# Substitutions in a minibinder against Staphylococcus pyridoxal kinase

Target, pyridoxal kinase from Staphylococcus: MNVFEKQLKTAISIGPDAIKTGMLGTQEIIKCAQEAYEASGADYFVVDPVMVCKGEDEVLNPGNTDAMIKYLLPKATVVTPNLFEAGQLSGLGKLSSIEDMKKAAQIIYDKGTPHVIIKGGKALDQDKSYDLYYDGNHFYQLTTDIFQQSYNHGAGCTFAAATTAYLANGKTPKEAVIAAKAFVASAIKNGWKMNDFVGPVDHSAYNRIEHIDVDVTEV

Starting minibinder: SIKVSLTVAQVLPGDDDRRVILISFSYDDDDDKHKWKLIVFDINGGHMDDYDADDDDDAKDAIRRLLR

This is the structural model for those sequences.
Amino acid sequence: MNVFEKQLKTAISIGPDAIKTGMLGTQEIIKCAQEAYEASGADYFVVDPVMVCKGEDEVLNPGNTDAMIKYLLPKATVVTPNLFEAGQLSGLGKLSSIEDMKKAAQIIYDKGTPHVIIKGGKALDQDKSYDLYYDGNHFYQLTTDIFQQSYNHGAGCTFAAATTAYLANGKTPKEAVIAAKAFVASAIKNGWKMNDFVGPVDHSAYNRIEHIDVDVTEV
Amino acid sequence: SIKVSLTVAQVLPGDDDRRVILISFSYDDDDDKHKWKLIVFDINGGHMDDYDADDDDDAKDAIRRLLR
């Protein structure tokens, strides 16, 4: 891990405003990421609790889930699980409804993360993309239209990265997740291909991003 | 195998705080590869510029230029 530790030192020496986790392959790396956040002076810690390897059906390592709960959730500002990840972090398993997502969000909040956004997407099989946001007091459903999702692989990474950028910019957690959902929906609608880090590389098109309205409803 | 990625974010110096640099880095033990990706994000217009590197000194130089 000498290479990764050197990259970490370089990155946190910058004095970042916010940090986001991505794929964290081992329990040692998960603990190392938490320690790096603590040492960095950053105000915001966004945990993207990635549990499945890119492009594979690889089974989740249960020890990594426990390490995320122990080391990351108590320090996180925002956690951004999909339905599967929320089911694992909450211990509820399969989540099939908004009611299930509310229960999972409460459990995850109780593990120490004050802002929980569960990405439901097309799981409710409607013409809409539904996510659930919980701030410790209120539940909000965040809704956009469903667009053709021929490039879904990087959408989760892009959402977490955009959330991190908006937080660094000074948006509240609620404002940041709403803005990030709008950004990802626009990128998908406009046919952008997204990677594991942050979306497309078309500098000539950056001013052409269509603004997508996000419906925010207390549930 | 060991796969890891992290991103740090910082507001770039400027007139109105509209730009944030995202600095992503990753390591994959199977390929013994490490990478950097730097992205300038304009909160109103989205992505502006990016830079990929697999050389740490090049990544450090690019970071320093963007942060002044």

All structures and changes in binding reported here were predicted by computation rather than measured.

## The binder's sheet against the target

The first mutant was A9G+F41K. Binder A9, in strand 1, had formed backbone hydrogen bonds with target D17 and A18, while binder F41, in strand 3, had rested against target A165, Y166 and F183. After these substitutions, the binder showed a large loss in predicted affinity relative to the starting design, which remained the running best. G9 kept the backbone bonds, but K41 instead met target D196 and F197, and the pose shifted. Removing an aromatic ring from a hydrophobic patch was a likely cause, although glycine may also have loosened the strand.

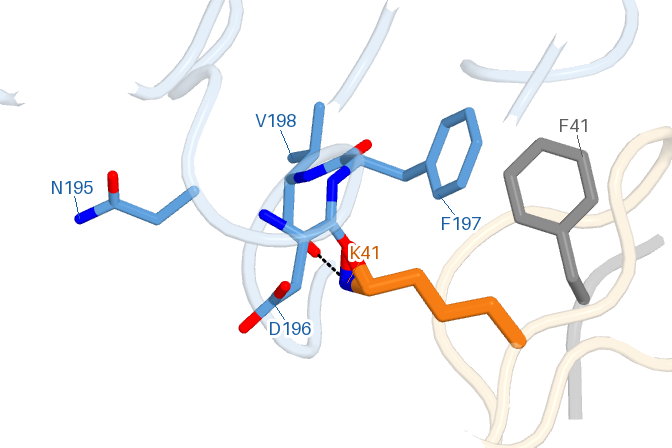
F41K near target D196 and F197, with the old binder laid onto the new pose (old side chain gray, new one orange, target residues blue). Throughout, dashed lines are the polar contacts of just the one model drawn; the discussion ignores those that don't recur across predictions.

D50R+D52F altered strand 4, where binder D50 had touched target V201 and binder D52 had no steady partner. In this mutant, the predicted interaction was essentially unaffected, and neither substitution was kept. R50 lay along target G199, P200 and V201 and hydrogen-bonded to the G199 backbone, but these added loop contacts apparently counted for little.

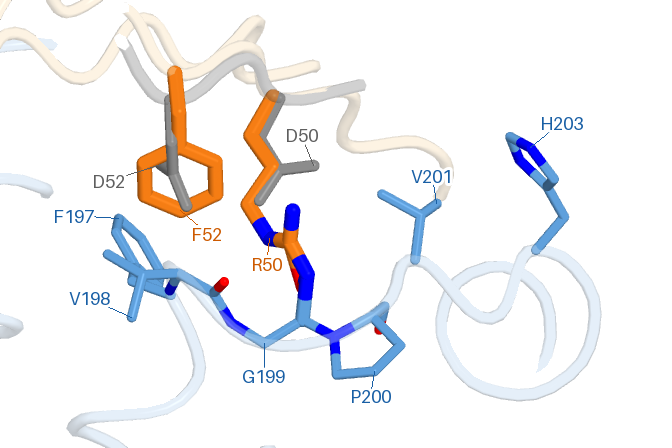
D50R+D52F beside target G199, P200, V201 and H203.

In V8E+Q10E, binder V8 had nestled among target A11, P16 and I19, and binder Q10 had only grazed target I14 through D17. The pair was a large loss for predicted binding and was discarded. The mutant could not be placed on the target with confidence, so its contacts were unknown. Burying a carboxylate at position 8 would plausibly be costly, and E10 may also have been repelled by target D17.

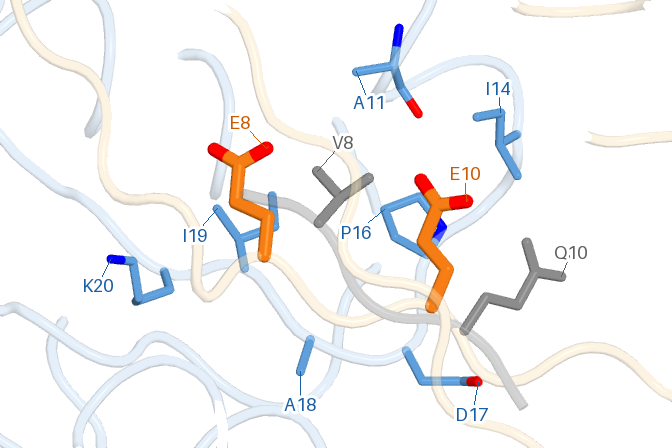
V8E+Q10E laid onto the earlier design's pose, near target A11, P16, D17 and I19.

V11H+D49S replaced binder V11, whose backbone had bonded to target D17, and binder D49, which had lacked a stable contact. This mutant was predicted to bind about as tightly as the running best and was not retained. H11 preserved the bond, as expected of a main-chain interaction, and S49 only brushed target H203 and A205.

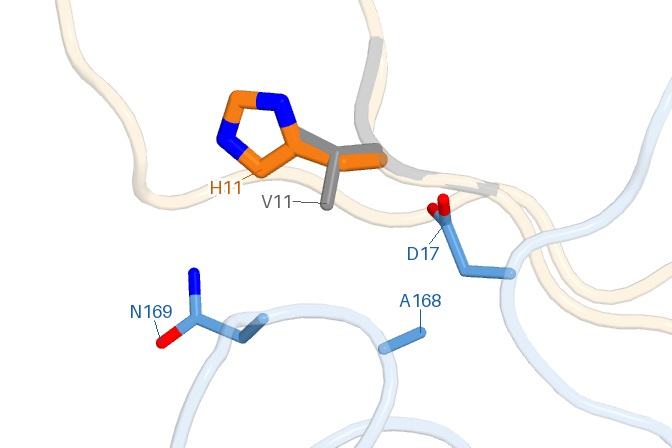
V11H with target D17, A168 and N169.

The next change was S24D+I39A. Binder S24, in strand 2, had lightly touched target F197, and binder I39, in strand 3, had leaned on target V198. The computed outcome was a steep decline in binding, and the running best stood. Both new residues contacted F197 and A39 still reached V198, but binder L6 lost target F4 and T21. A charge against an aromatic ring, the loss of hydrophobic bulk, or both could have been responsible.

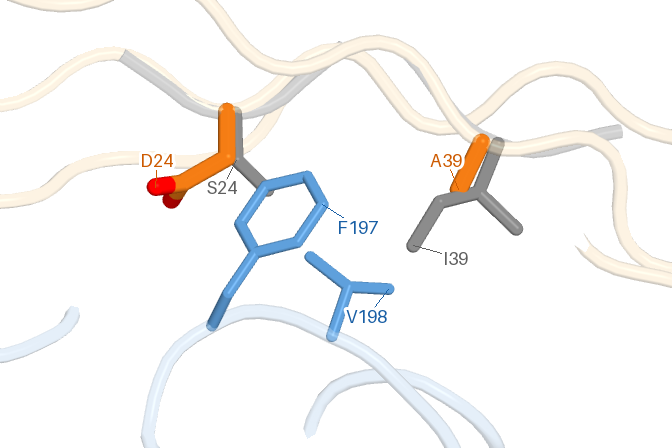
S24D+I39A with target F197 and V198.

## Strand 1 and the binder's loops

In V8I+H47E+D50R, binder V8 had occupied the pocket of target A11, P16 and I19, binder H47 had skimmed target Y206, and binder D50 had touched target V201. After these substitutions, predicted affinity was on a par with the running best, and none was kept. I8 added target I14 to its contacts, E47 stayed peripheral, and R50 met target F197 and V201. The pocket seemed to accept a slightly larger nonpolar residue.

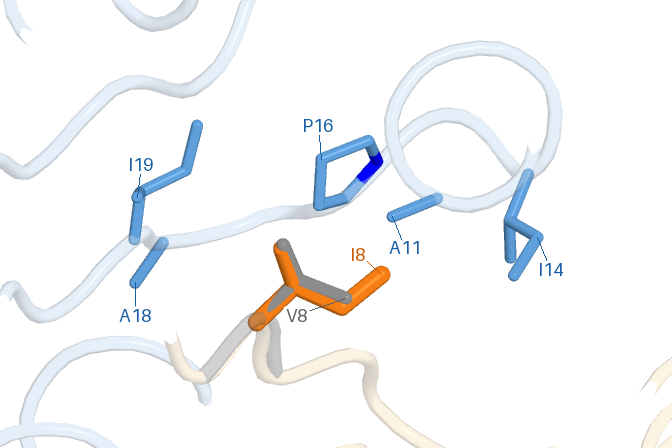
V8I among target A11, I14, P16 and I19.

S5G+D17K changed binder S5, which had paired with the backbone of target G22 and M23, and binder D17, whose backbone had bonded to target N169. The modelled interaction was largely unaffected, leaving the running best in place. G5 lost the serine's additional bond to M23, but the main-chain bonds survived at both positions, which probably explained the tolerance.

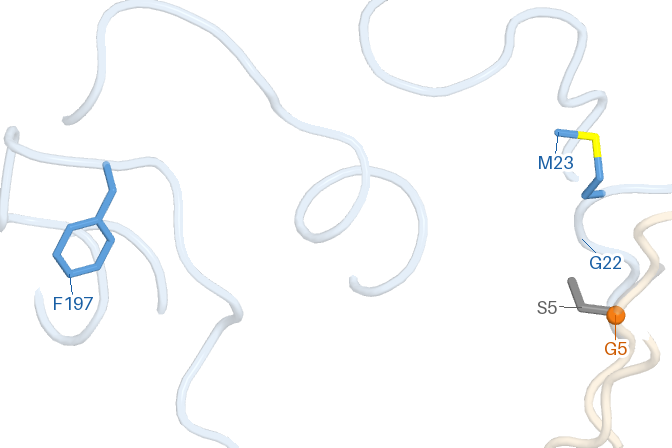
S5G with target G22, M23 and F197.

Q10K+G45T involved two marginal contacts, of binder Q10 with target I14 through D17 and of binder G45 with target N207 and I209. The pair was a gain for predicted binding and became the running best. K10 lay against target I14 and hydrogen-bonded to the backbone of G15, while T45 formed a main-chain bond with target I209. Binder I43 and M48 also gained target A165 and F183, respectively. Lysine plausibly suited the end of this target helix, where free carbonyls welcome a positive donor, but the two substitutions were not tested separately.

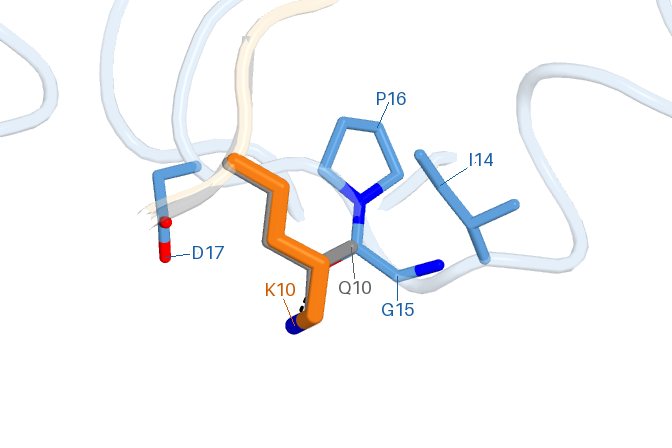
Q10K with target I14, G15, P16 and D17.

## Contacts with the target's helices

L6I+S26F was built on that design. Binder L6 had contacted target F4 and T21, and binder S26 had touched target F197 while bonding through its backbone to target Q7. The mutant was expected to bind about as tightly as the running best and was set aside. I6 contacted target F4 and L24, and F26 kept F197 without the Q7 bond. Gains and losses may have cancelled.

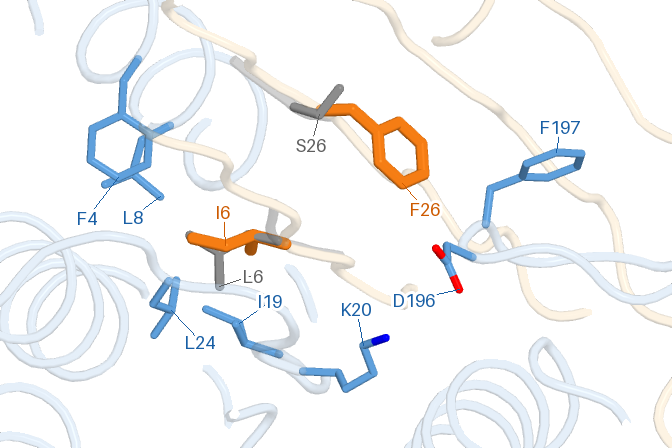
L6I+S26F with target F4, L24 and F197.

The binder was next changed by A9L+R18M+S24Q. Binder A9 had paired with target D17 and A18, binder R18 had grazed target N169, and binder S24 had rested on target F197. The predicted outcome was a decline in binding, and the mutant was dropped. L9 kept its pairing and pressed against target A18, T164 and A165, while M18 and Q24 retained the old partners. However, binder K10 lost its packing with target I14, and binder S5 and D17 each lost a hydrogen bond. The bulkier leucine may have displaced its neighbours.

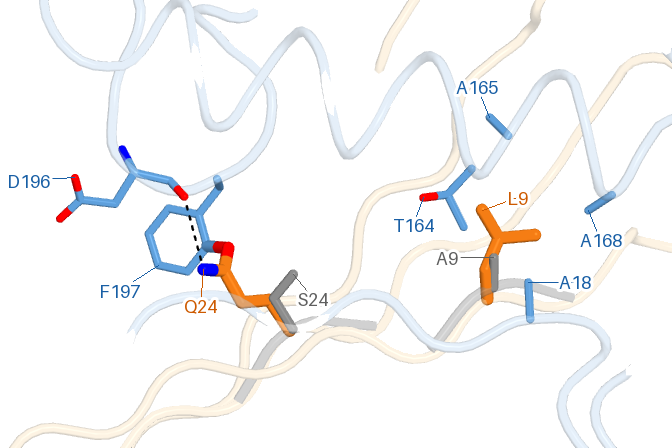
A9L+S24Q with target A18, T164, A165 and F197.

D17N+R18E altered a binder loop in which D17 had bonded through its backbone to target N169 and R18 had scarcely reached it. After the substitutions, computed affinity roughly matched the running best, which was retained. The contacts were unchanged, suggesting that charge mattered little here.

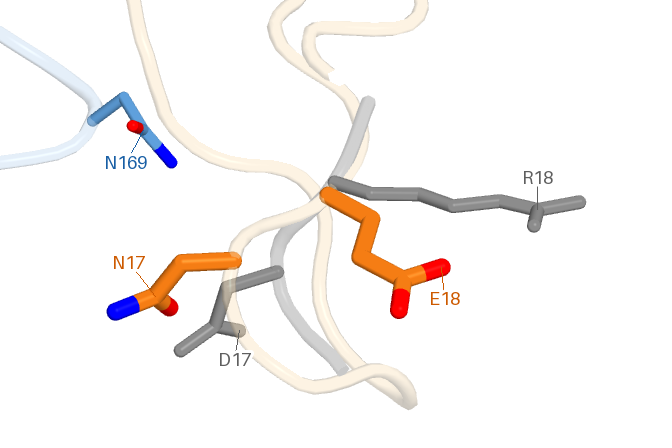
D17N+R18E beside target N169.

In A9S+W36F, binder A9 had paired with target D17 and A18, and binder W36 had covered target Q7 and T10. In this mutant, the predicted interaction was strongly disfavoured, and neither substitution was kept. S9 added target T164 and F36 retained both partners, but binder L6 and Y27 lost target F4. The local contacts did not explain so large a loss; a poorly accommodated hydroxyl or the smaller ring may have contributed.

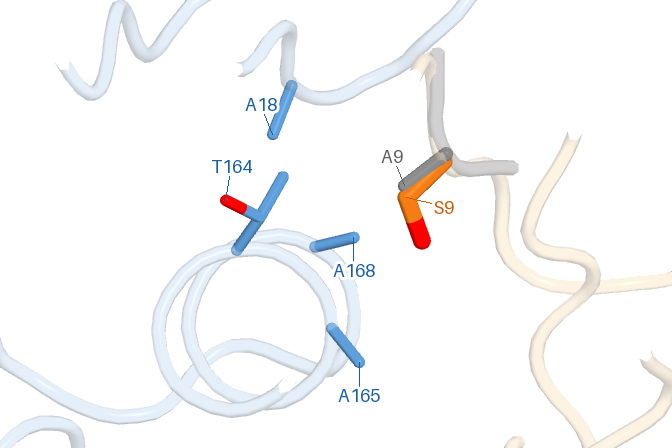
A9S with target A18, T164, A165 and A168.

R18Q+S26N+H34Q replaced binder R18, at the fringe of target N169, binder S26, which had contacted target Q7 and F197, and binder H34, which had lain against target V3 and Q7. The combination was predicted to be binding-neutral and was not carried forward. N26 kept the Q7 bond but lost F197, and both glutamines preserved the old contacts, so these positions appeared permissive.

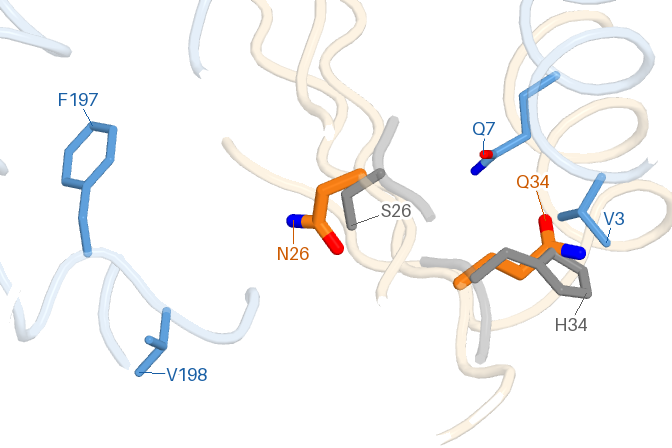
S26N+H34Q with target V3, Q7 and F197.

## Side-chain packing across the sheet

In H34E+M48F+D52F, binder H34 had touched target V3 and Q7, binder M48 had contacted target F183 and Y206, and binder D52 had no consistent partner. This mutant was predicted to bind more tightly than the running best and replaced it. E34 kept the same contacts, F48 settled against target W192 and F197, and F52 met target D202. Binder L22 also gained target F197, and binder K37 bonded to the backbone of target D196. Aromatic packing by F48 was a plausible explanation, especially as D52F had appeared in a neutral mutant, but M48F was never isolated.

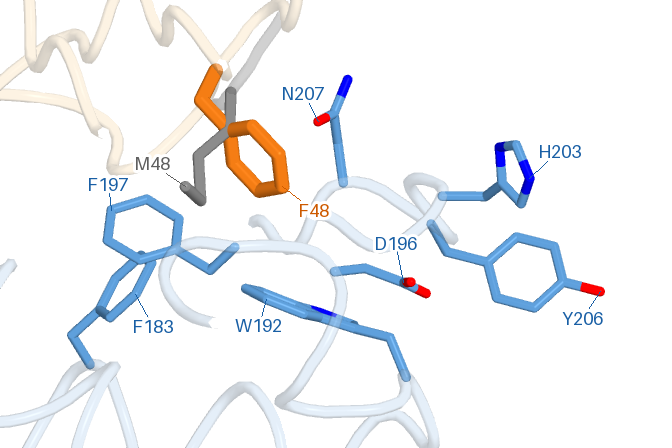
M48F with target F183, W192, F197 and Y206.

A9R+F25W+K60Q was then introduced. Binder A9 had paired with target D17 and A18, binder F25 had sat among target F4, Q7, L8 and A11, and K60, in the binder's helix, had touched target T10. The modelled outcome was a large decline in binding, and the mutant was discarded. R9 extended to target A161, T164 and A165, W25 bonded to Q7 but lost A11, and Q60 kept T10. Binder K3 lost its backbone bond to target G25, and binder L22 lost target A165. The larger side chains may have pried the sheet from its seat.

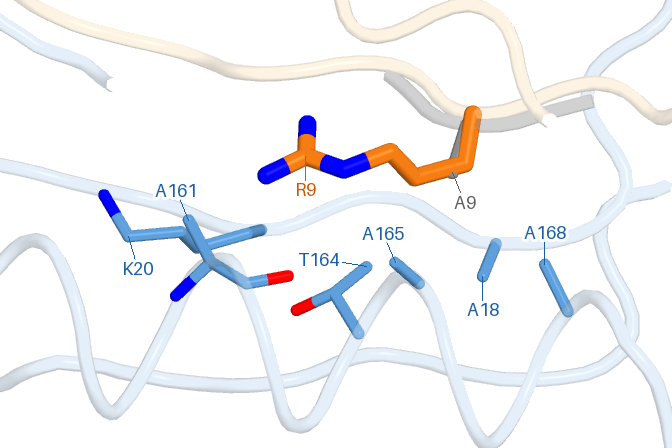
A9R with target A18, A161, T164 and A165.

V4K+V8T+I23A replaced three nonpolar binder residues: V4 against target F4 and I29, V8 against target A11, P16 and I19, and I23 against target I14. After these substitutions, predicted affinity was level with the running best, and none was adopted. K4 kept both partners, presumably through its aliphatic stem, T8 lost A11, and A23 made no lasting contact. Threonine, uncharged and shaped like valine, seemed tolerable in the pocket.

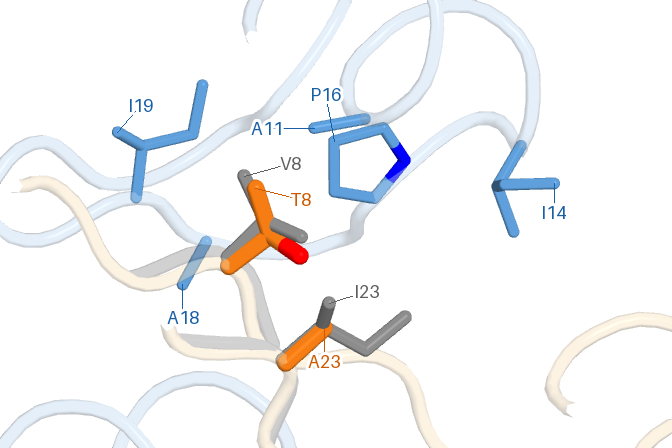
V8T+I23A with target A11, I14, P16 and I19.

## The interface as a whole

The best design carried Q10K+H34E+G45T+M48F+D52F and was predicted to bind far better than the start, with a confidently modelled interface.

Final sequence: SIKVSLTVAKVLPGDDDRRVILISFSYDDDDDKEKWKLIVFDINTGHFDDYFADDDDDAKDAIRRLLR

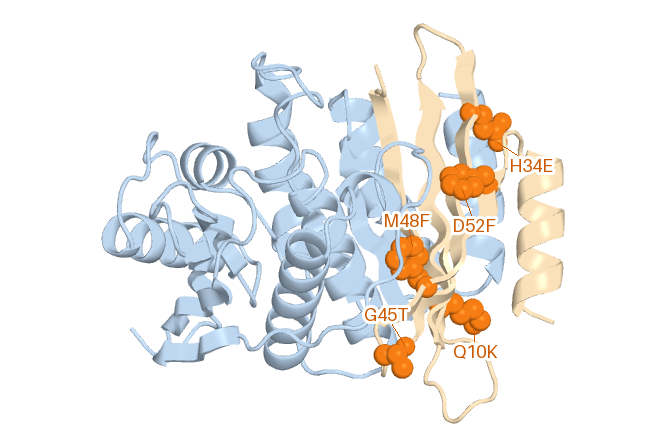
The final complex, with the target pale blue, the binder pale orange and side chains that differ from the start as orange spheres.

The predictions favoured a binder whose first strand paired, through positions 3, 5, 7 and 9, with the target backbone between D17 and G25. Along that strand, they favoured an uncharged, beta-branched residue at position 8 and alanine at position 9. Every mutant replacing A9 fared worse, although each carried other substitutions.

Across the sheet, the favoured designs kept binder F25 and W36 against the target's N-terminal helix, binder I39 by target F197, and binder F41 on target A165, Y166 and F183. Predicted gains came with binder K10 near target G15, together with binder T45, and with binder F48 against target W192 and F197, together with binder E34 and F52. Binder positions 17, 26, 34 and 50 tolerated varied side chains.

On the evidence of combined substitutions, the predictions argued against charge at binder positions 8, 24 and 41, smaller residues at 36 and 39, and added bulk at 9 and 25. Extra contacts alone did not reliably improve predicted binding.